# Sequence changes in a minibinder against an Actinomycetes tail assembly chaperone

Target, the tail assembly chaperone from Actinomycetes: MSDNRFRVHVGGDLSGNVVVGANNTVTNAPVRLTAGEADDLAALFARLRAQLGAEDDAARAKVDDLEEAITDGEPDLATMESVRNWFGRRMPRLAASVSELILNPVVTKLVGAAGAGLAAEFTRRFGG

Starting binder, 66 residues: SEADERLIARLRRLVESGNYRSLELINIERIARESGAEVGRRASAIVRRDRRRRRRRRQRRLREDD

Here is the predicted structure of the unmutated complex.
């Protein structure tokens, strides 16, 4: 019973159960990372943070915001774009690293799983 | 159930503290889901509510940051 509230069955379909595309009833559920995917993201963020020094508190806060935005059930593209732009202006030596992290396959999977509309907007904002 | 309640209490304390990384919450939520469907749903509800609040704060900062 309790498992049904979040859409599991999708009851026979239909389109696979998974009724998607323009009808994204199933894809509205929060995207879940596997343990391996979470580890992959954690490693990417650790590598980015390792390039920050003790005096880089503002950049560290932006990396924290980026991590939240990516892992926030439905990726928060506006925050991701703001962080990318901040690094482009204020710490250009890391701009490529931030862009590569955003375009990482795990992030792309999270965006795609969130729905076709978000995926189209992601492509428009970040390329690809 | 007693272990489930401890897990939920731990999650609530972490969220209330505000001192955690987003990936840490994801790991705890995953552990809760592996423990059982009901406790997983409770953990997910806590995490989702916290994420909505953090998202709103980020969006306000976004409009104010230069």

All structures and shifts in binding described here were computed, not measured.

## Trial 1: R41->N, R58->Y, L62->M

Adding R41->N, R58->Y and L62->M to the binder's third helix was predicted to make binding much weaker. The variant had no reliable docking position. Binder R58 had formed salt bridges with target E68, D72 and D76, which a neutral tyrosine cannot do, so it was my main suspect. However, L62 had also rested against target A78 and S82. R41 had made no lasting contact.

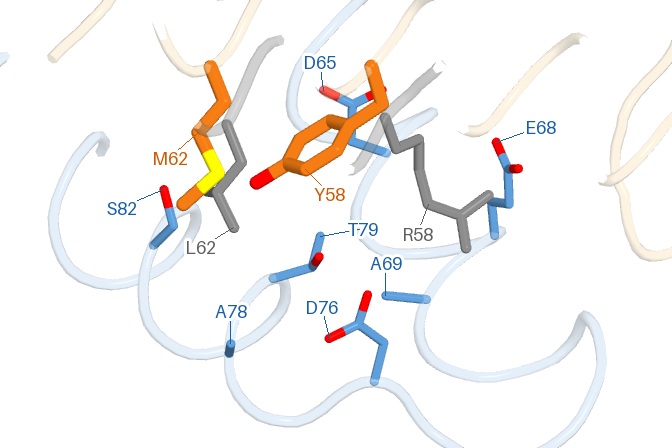
R58->Y and L62->M near target E68, D76, A78 and S82, with old side chains gray, new ones orange and target residues blue. In every panel, a dashed line is a polar contact in that particular model; some don't hold up in repeat predictions, and the text doesn't count them.

## Trial 2: R33->A, R41->T, L62->T

Predicted binding after R33->A, R41->T and L62->T was weaker. In helix 2, alanine removed a like-charge pairing with target R32 but only grazed that residue. The smaller, polar T62 lost leucine's contacts with target A78 and S82, while position 41 stayed uninvolved. The binder also shifted, and its Q59 lost a hydrogen bond to target D76. These losses may have outweighed any relief from repulsion.

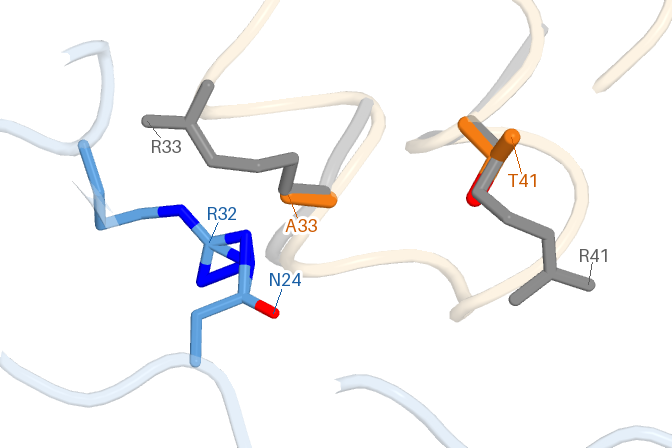
R33->A and R41->T with target N24 and R32, the old binder overlaid on the new pose.

## Trial 3: R54->G, R58->K, Q59->G

In the R54->G, R58->K, Q59->G variant, the modeled interaction with the target was greatly weakened, with no dependable pose. The glycines removed R54's salt bridge to target E68 and Q59's hydrogen bond to target D76, and may have destabilized helix 3. Lysine kept the charge at 58, but it is less able than arginine to bridge several carboxylates.

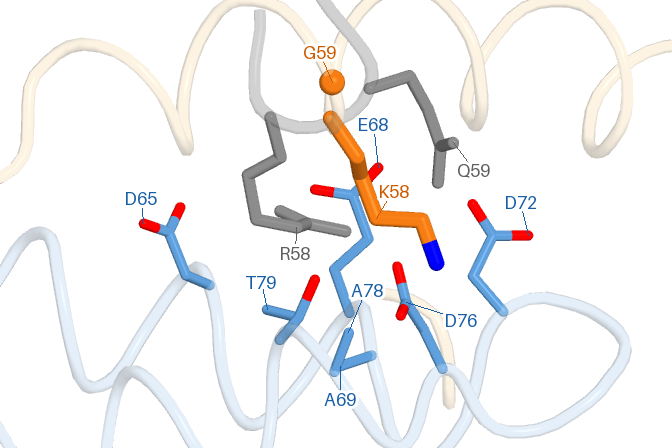
R58->K and Q59->G near target E68, D72 and D76.

## Trial 4: I28->M, R49->E

The I28->M, R49->E variant was expected to gain affinity for the target, and it became the parent sequence. Neither position 28 in helix 2 nor position 49 in helix 3 held a steady target contact before or after, so the contacts did not explain the gain. Possibly a glutamate eased repulsion within the binder's arginine-rich helix.

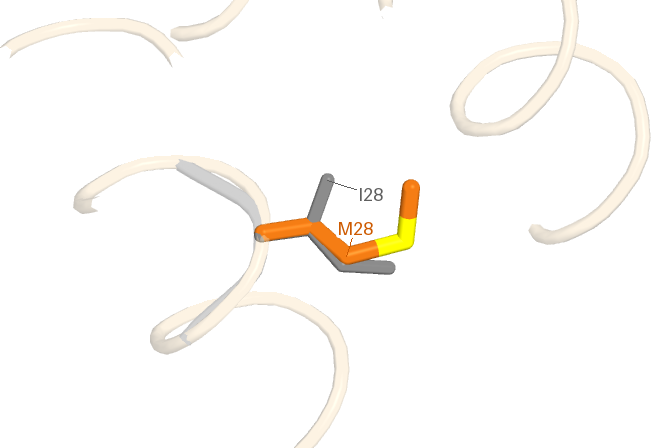
I28->M, with the old binder overlaid on the new pose and no target residue close enough to draw.

## Trial 5: S22->I, L23->K, I26->V

The modeled complex suggested that S22->I, L23->K and I26->V, all in helix 2, greatly loosened binding versus the parent sequence. Binder L23 had nestled against target L41, A42, E67 and T71, and S22 had hydrogen-bonded to target E67 and T71. The variant docked differently: K23 and V26 had no stable contacts, and I22 only leaned on target E68. A charged lysine was probably a poor fit for leucine's partly hydrophobic site.

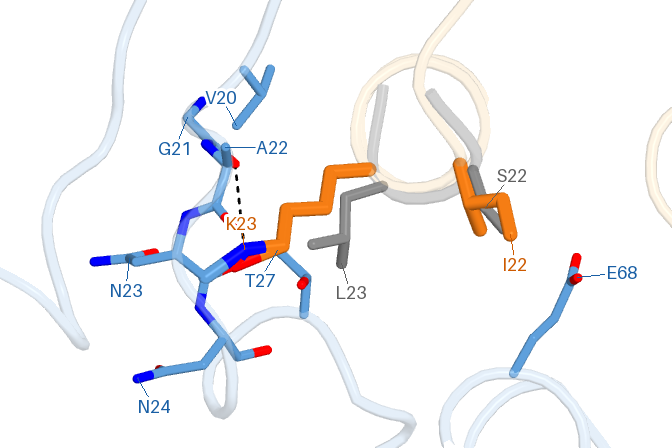
L23->K and S22->I with target N23, N24 and E68, the old binder overlaid on the new pose.

## Trial 6: R21->K, S22->A, I26->V

Relative to the parent sequence, R21->K, S22->A and I26->V strengthened the predicted association, and all three were carried forward. In the loop before helix 2, K21 still lay against the like-charged target R49. A22 gave up serine's hydrogen bond to target T71 but retained the backbone bond to E67 and the packing on E67 and E68. V26 touched target T71 as isoleucine had.

Alanine's preference for helices may have helped, though no change was isolated. Valine at 26 was evidently tolerable, which pointed to positions 22 and 23 in trial 5.

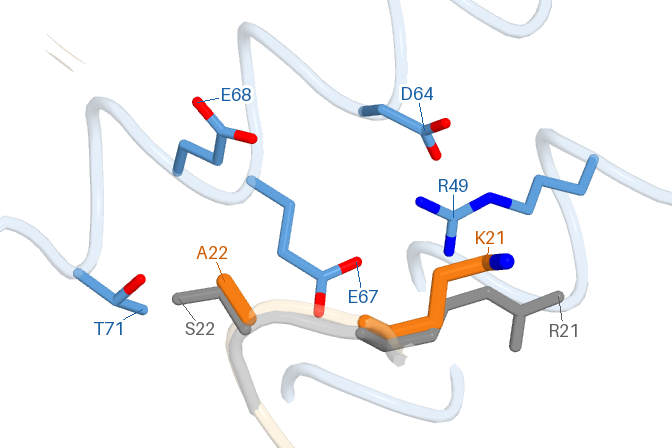
S22->A and R21->K near target R49, E67, E68 and T71.

## Trial 7: A22->Y, L23->R, R30->V

Introducing A22->Y, L23->R and R30->V was expected to make binding far weaker, and no convincing complex emerged. Tyrosine added bulk where alanine had sat close to target E67 and E68, while arginine brought charge to the site by target L41 and A42. Either could have dislodged helix 2, as could losing R30's contact with target A35.

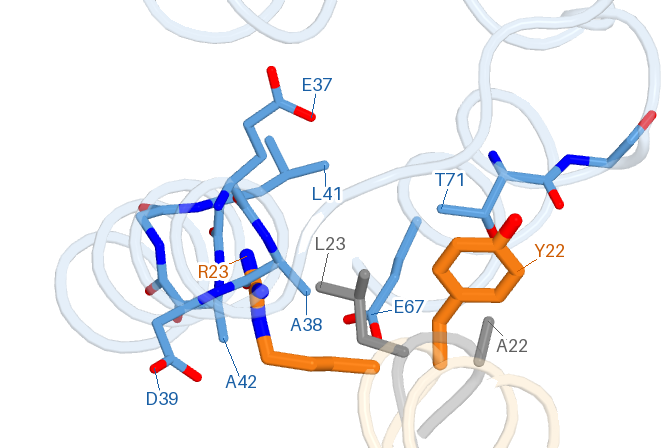
L23->R and A22->Y near target L41, A42 and E67, the variant overlaid on the earlier pose.

## Trial 8: L14->V, R33->Y, A37->P

Computed binding after L14->V, R33->Y and A37->P was stronger, making this the new parent sequence. Position 14 in helix 1 and position 37 in helix 3 never engaged the target steadily. Binder R33 had pressed against target R32, whereas Y33 made no lasting contact. Removing that repulsion was a plausible benefit, although trial 2 had also removed it, alongside other changes, without a gain. The improvement came despite a lost salt bridge between binder D65 and target K62.

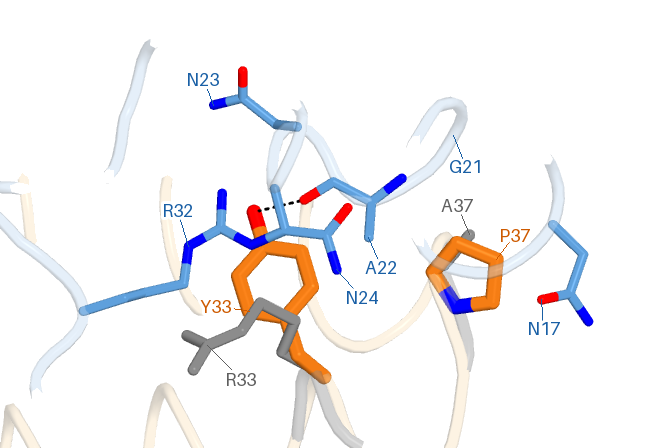
R33->Y and A37->P with target N24 and R32, the old binder overlaid on the new pose.

## Trial 9: R30->K, R41->Y, D66->Y

With R30->K, R41->Y and D66->Y, the predicted interaction was sharply weakened and the binder's placement became uncertain. Only R30 had been in steady contact, against target A35. R41 and the terminal D66 had not. Since lysine is a conservative replacement, the contacts gave little explanation for so large a drop.

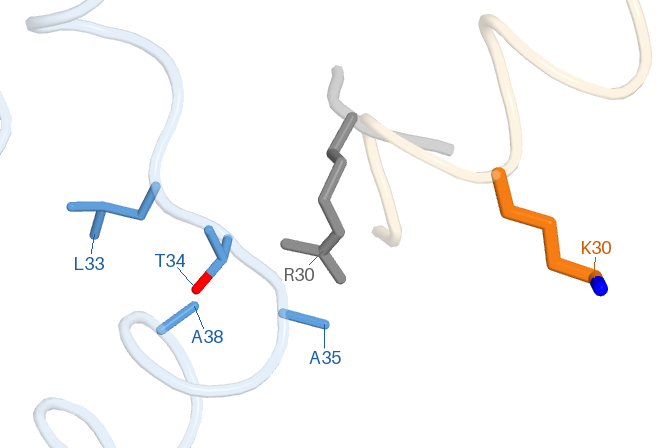
R30->K near target T34, A35 and A38, the variant overlaid on the earlier pose.

## Trial 10: A22->Y, R48->K, D66->N

The A22->Y, R48->K, D66->N variant was predicted to lose much of its affinity, again without a trustworthy pose. Binder R48 in helix 3 and D66 had no persistent contacts to lose. That cast suspicion on tyrosine at 22, shared with trial 7, whose ring probably crowded the close approach to target E67 and E68.

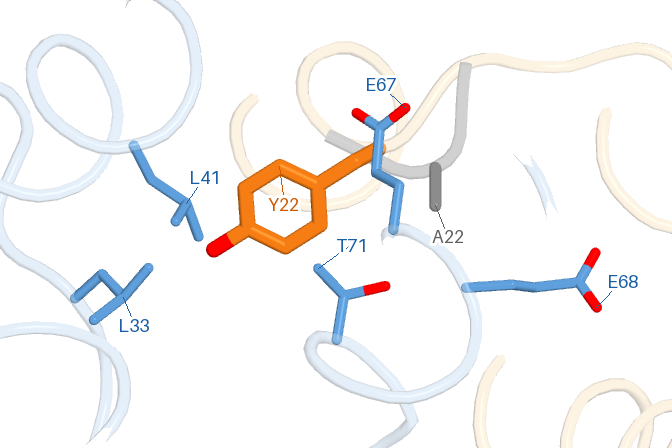
A22->Y near target E67, E68 and T71.

## Trial 11: E29->K, Y33->A

Modeling suggested that E29->K and Y33->A loosened binding considerably, leaving no well-defined complex. Binder E29 had only brushed target V31, and Y33 had held no steady contact, so lost contacts hardly accounted for this. The charge reversal might have disturbed helix 2 or repelled target R32.

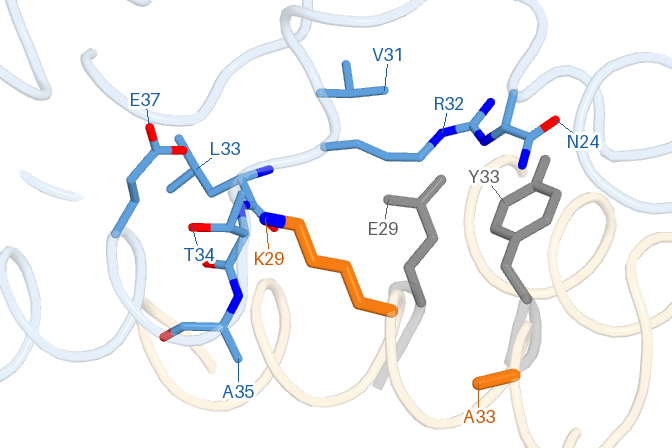
Y33->A and E29->K near target V31 and R32, the variant overlaid on the earlier pose.

## Trial 12: R54->W, R58->E, R61->Y

Compared with the parent sequence, R54->W, R58->E and R61->Y severely weakened the computed association, and the binder found no credible pose. These helix 3 arginines had paired with target acids: R54 with E68, R58 with E68, D72 and D76, and R61 with D65. Aromatic rings could not replace those salt bridges, and glutamate at 58 would probably be repelled.

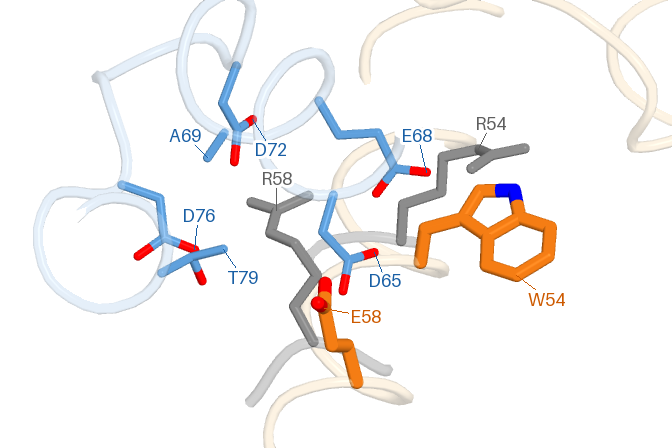
R58->E and R54->W near target E68, D72 and D76, the variant overlaid on the earlier pose.

## Trial 13: R51->H, R61->K, L62->F

Putting R51->H, R61->K and L62->F into helix 3 was predicted to make binding much weaker. H51 still lay against target D72, but its hydrogen bond went to the backbone of G73 instead of T71. K61 preserved the salt bridge to target D65, while F62 scarcely reached target A78. New contacts elsewhere, including a salt bridge from binder K21 to target D64, did not compensate. Arginine's reach at 51 and leucine's fit at 62 may both have mattered.

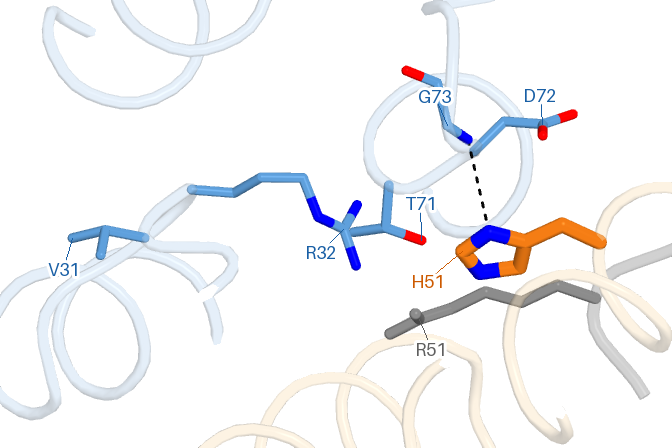
R51->H near target T71, D72 and G73.

## Trial 14: R48->F, R51->Y, L62->V

Modeled binding after R48->F, R51->Y and L62->V was far weaker, and the pose shifted. Position 48 remained uninvolved, and V62 moved from target A78 to T79 and S82. Y51 touched target D72 but, like histidine, lacked the hydrogen bond to T71's backbone. The salt bridge to target D72 also passed from binder R55 to R54. Together with trial 13, this suggested that positions 51 and 62 helped seat helix 3.

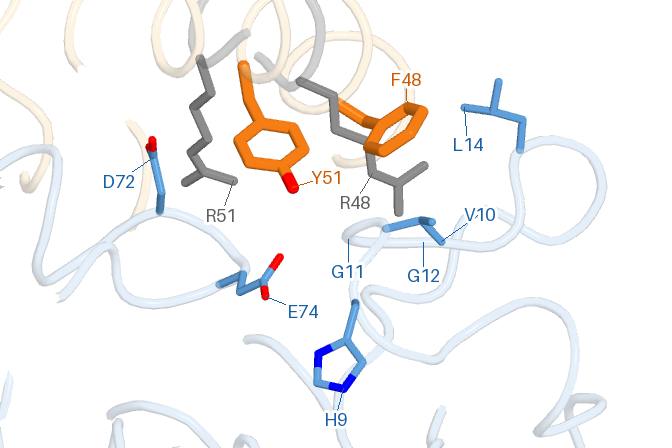
R51->Y and R48->F near target L14, D72 and E74.

## Trial 15: K21->P, D66->N

In the K21->P, D66->N variant, the predicted interaction was weakened. Binder K21 had rested against target R49 and D64, whereas proline only skimmed E67. Position 66 stayed free. Removing the like charge beside target R49 was therefore not enough, perhaps because proline sacrificed packing or constrained the loop.

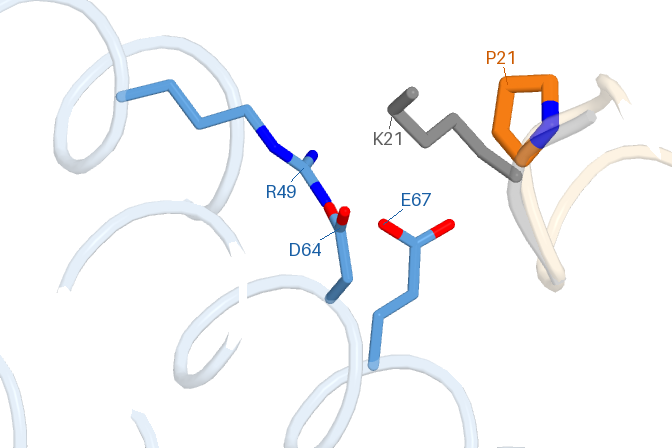
K21->P near target R49, D64 and E67.

## Trial 16: L23->I, R48->M, D66->Y

The L23->I, R48->M, D66->Y variant was expected to lose affinity. Positions 48 and 66 had no steady contacts in either form. I23 kept the backbone hydrogen bond to target E67 but traded leucine's packing on L41, A42 and T71 for A38. New salt bridges, from binder K21 to target D64 and binder D65 to target K62, did not make up the difference. The site seemed to need leucine's shape as well as its hydrophobicity.

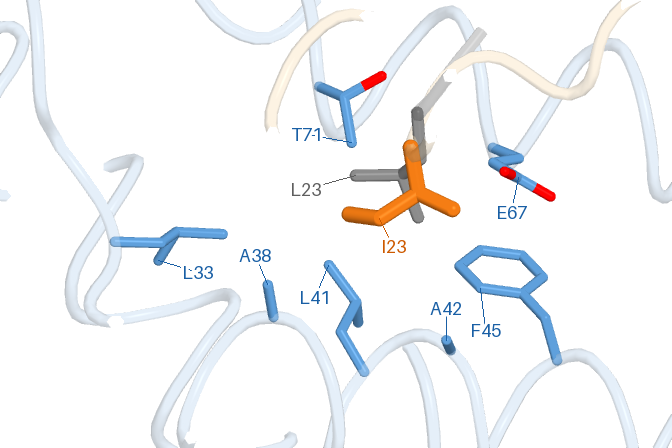
L23->I near target A38, L41, A42 and T71.

## Trial 17: K21->P, Y33->E, R54->N

The model suggested that K21->P, Y33->E and R54->N loosened binding greatly. Binder E33 and E29 gained salt bridges to target R32, and binder R57 gained one to target E68. However, P21 again lost lysine's packing, and N54 touched target E68 without arginine's charge pairing. Those losses may have dominated; extra salt bridges did not guarantee a better design.

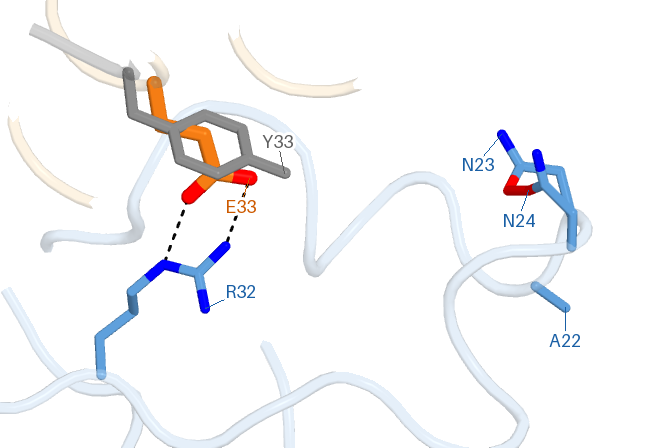
Y33->E near target N24 and R32.

## The best design and what the target wants

The best design came from trial 8, with predicted binding far better than the start and a confidently modeled interface. It carried L14->V, R21->K, S22->A, I26->V, I28->M, R33->Y, A37->P and R49->E.

Final binder: SEADERLIARLRRVVESGNYKALELVNMERIAYESGPEVGRRASAIVREDRRRRRRRRQRRLREDD

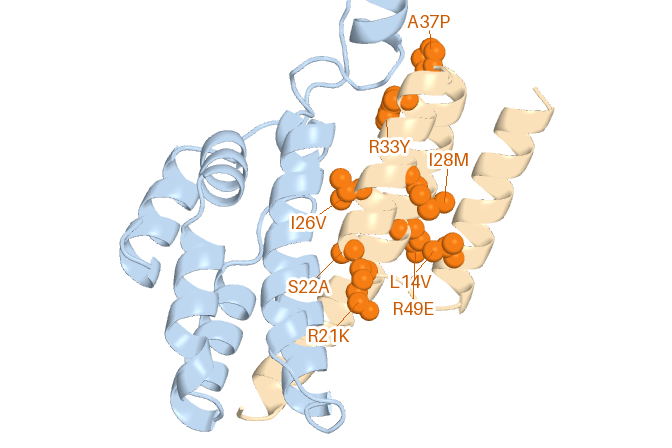
The final complex, with the target pale blue, the binder pale orange and side chains that differ from the start as orange spheres.

Because changes always came in groups, preferences at single positions were inferences. In binder helix 2, the predictions favored leucine at 23 against target L41, A42, E67 and T71, and a small residue at 22, with both backbones hydrogen-bonded to target E67. Binder K21, V26 and R30 supplied the surrounding packing.

In helix 3, they favored arginines facing the target's acidic patch of D65, E68, D72 and D76. Binder R58 was central, supported by R54, R55 and R61, while R51 reached the backbone of target T71. Leucine was preferred at 62, against target A78.

The predictions argued against bulk at binder position 22, charge or beta-branching at 23, proline at 21, rings at 51, and removing the positive charge at 54 or 58. The gains all came with binder L23 and the interface arginines of helix 3 left intact.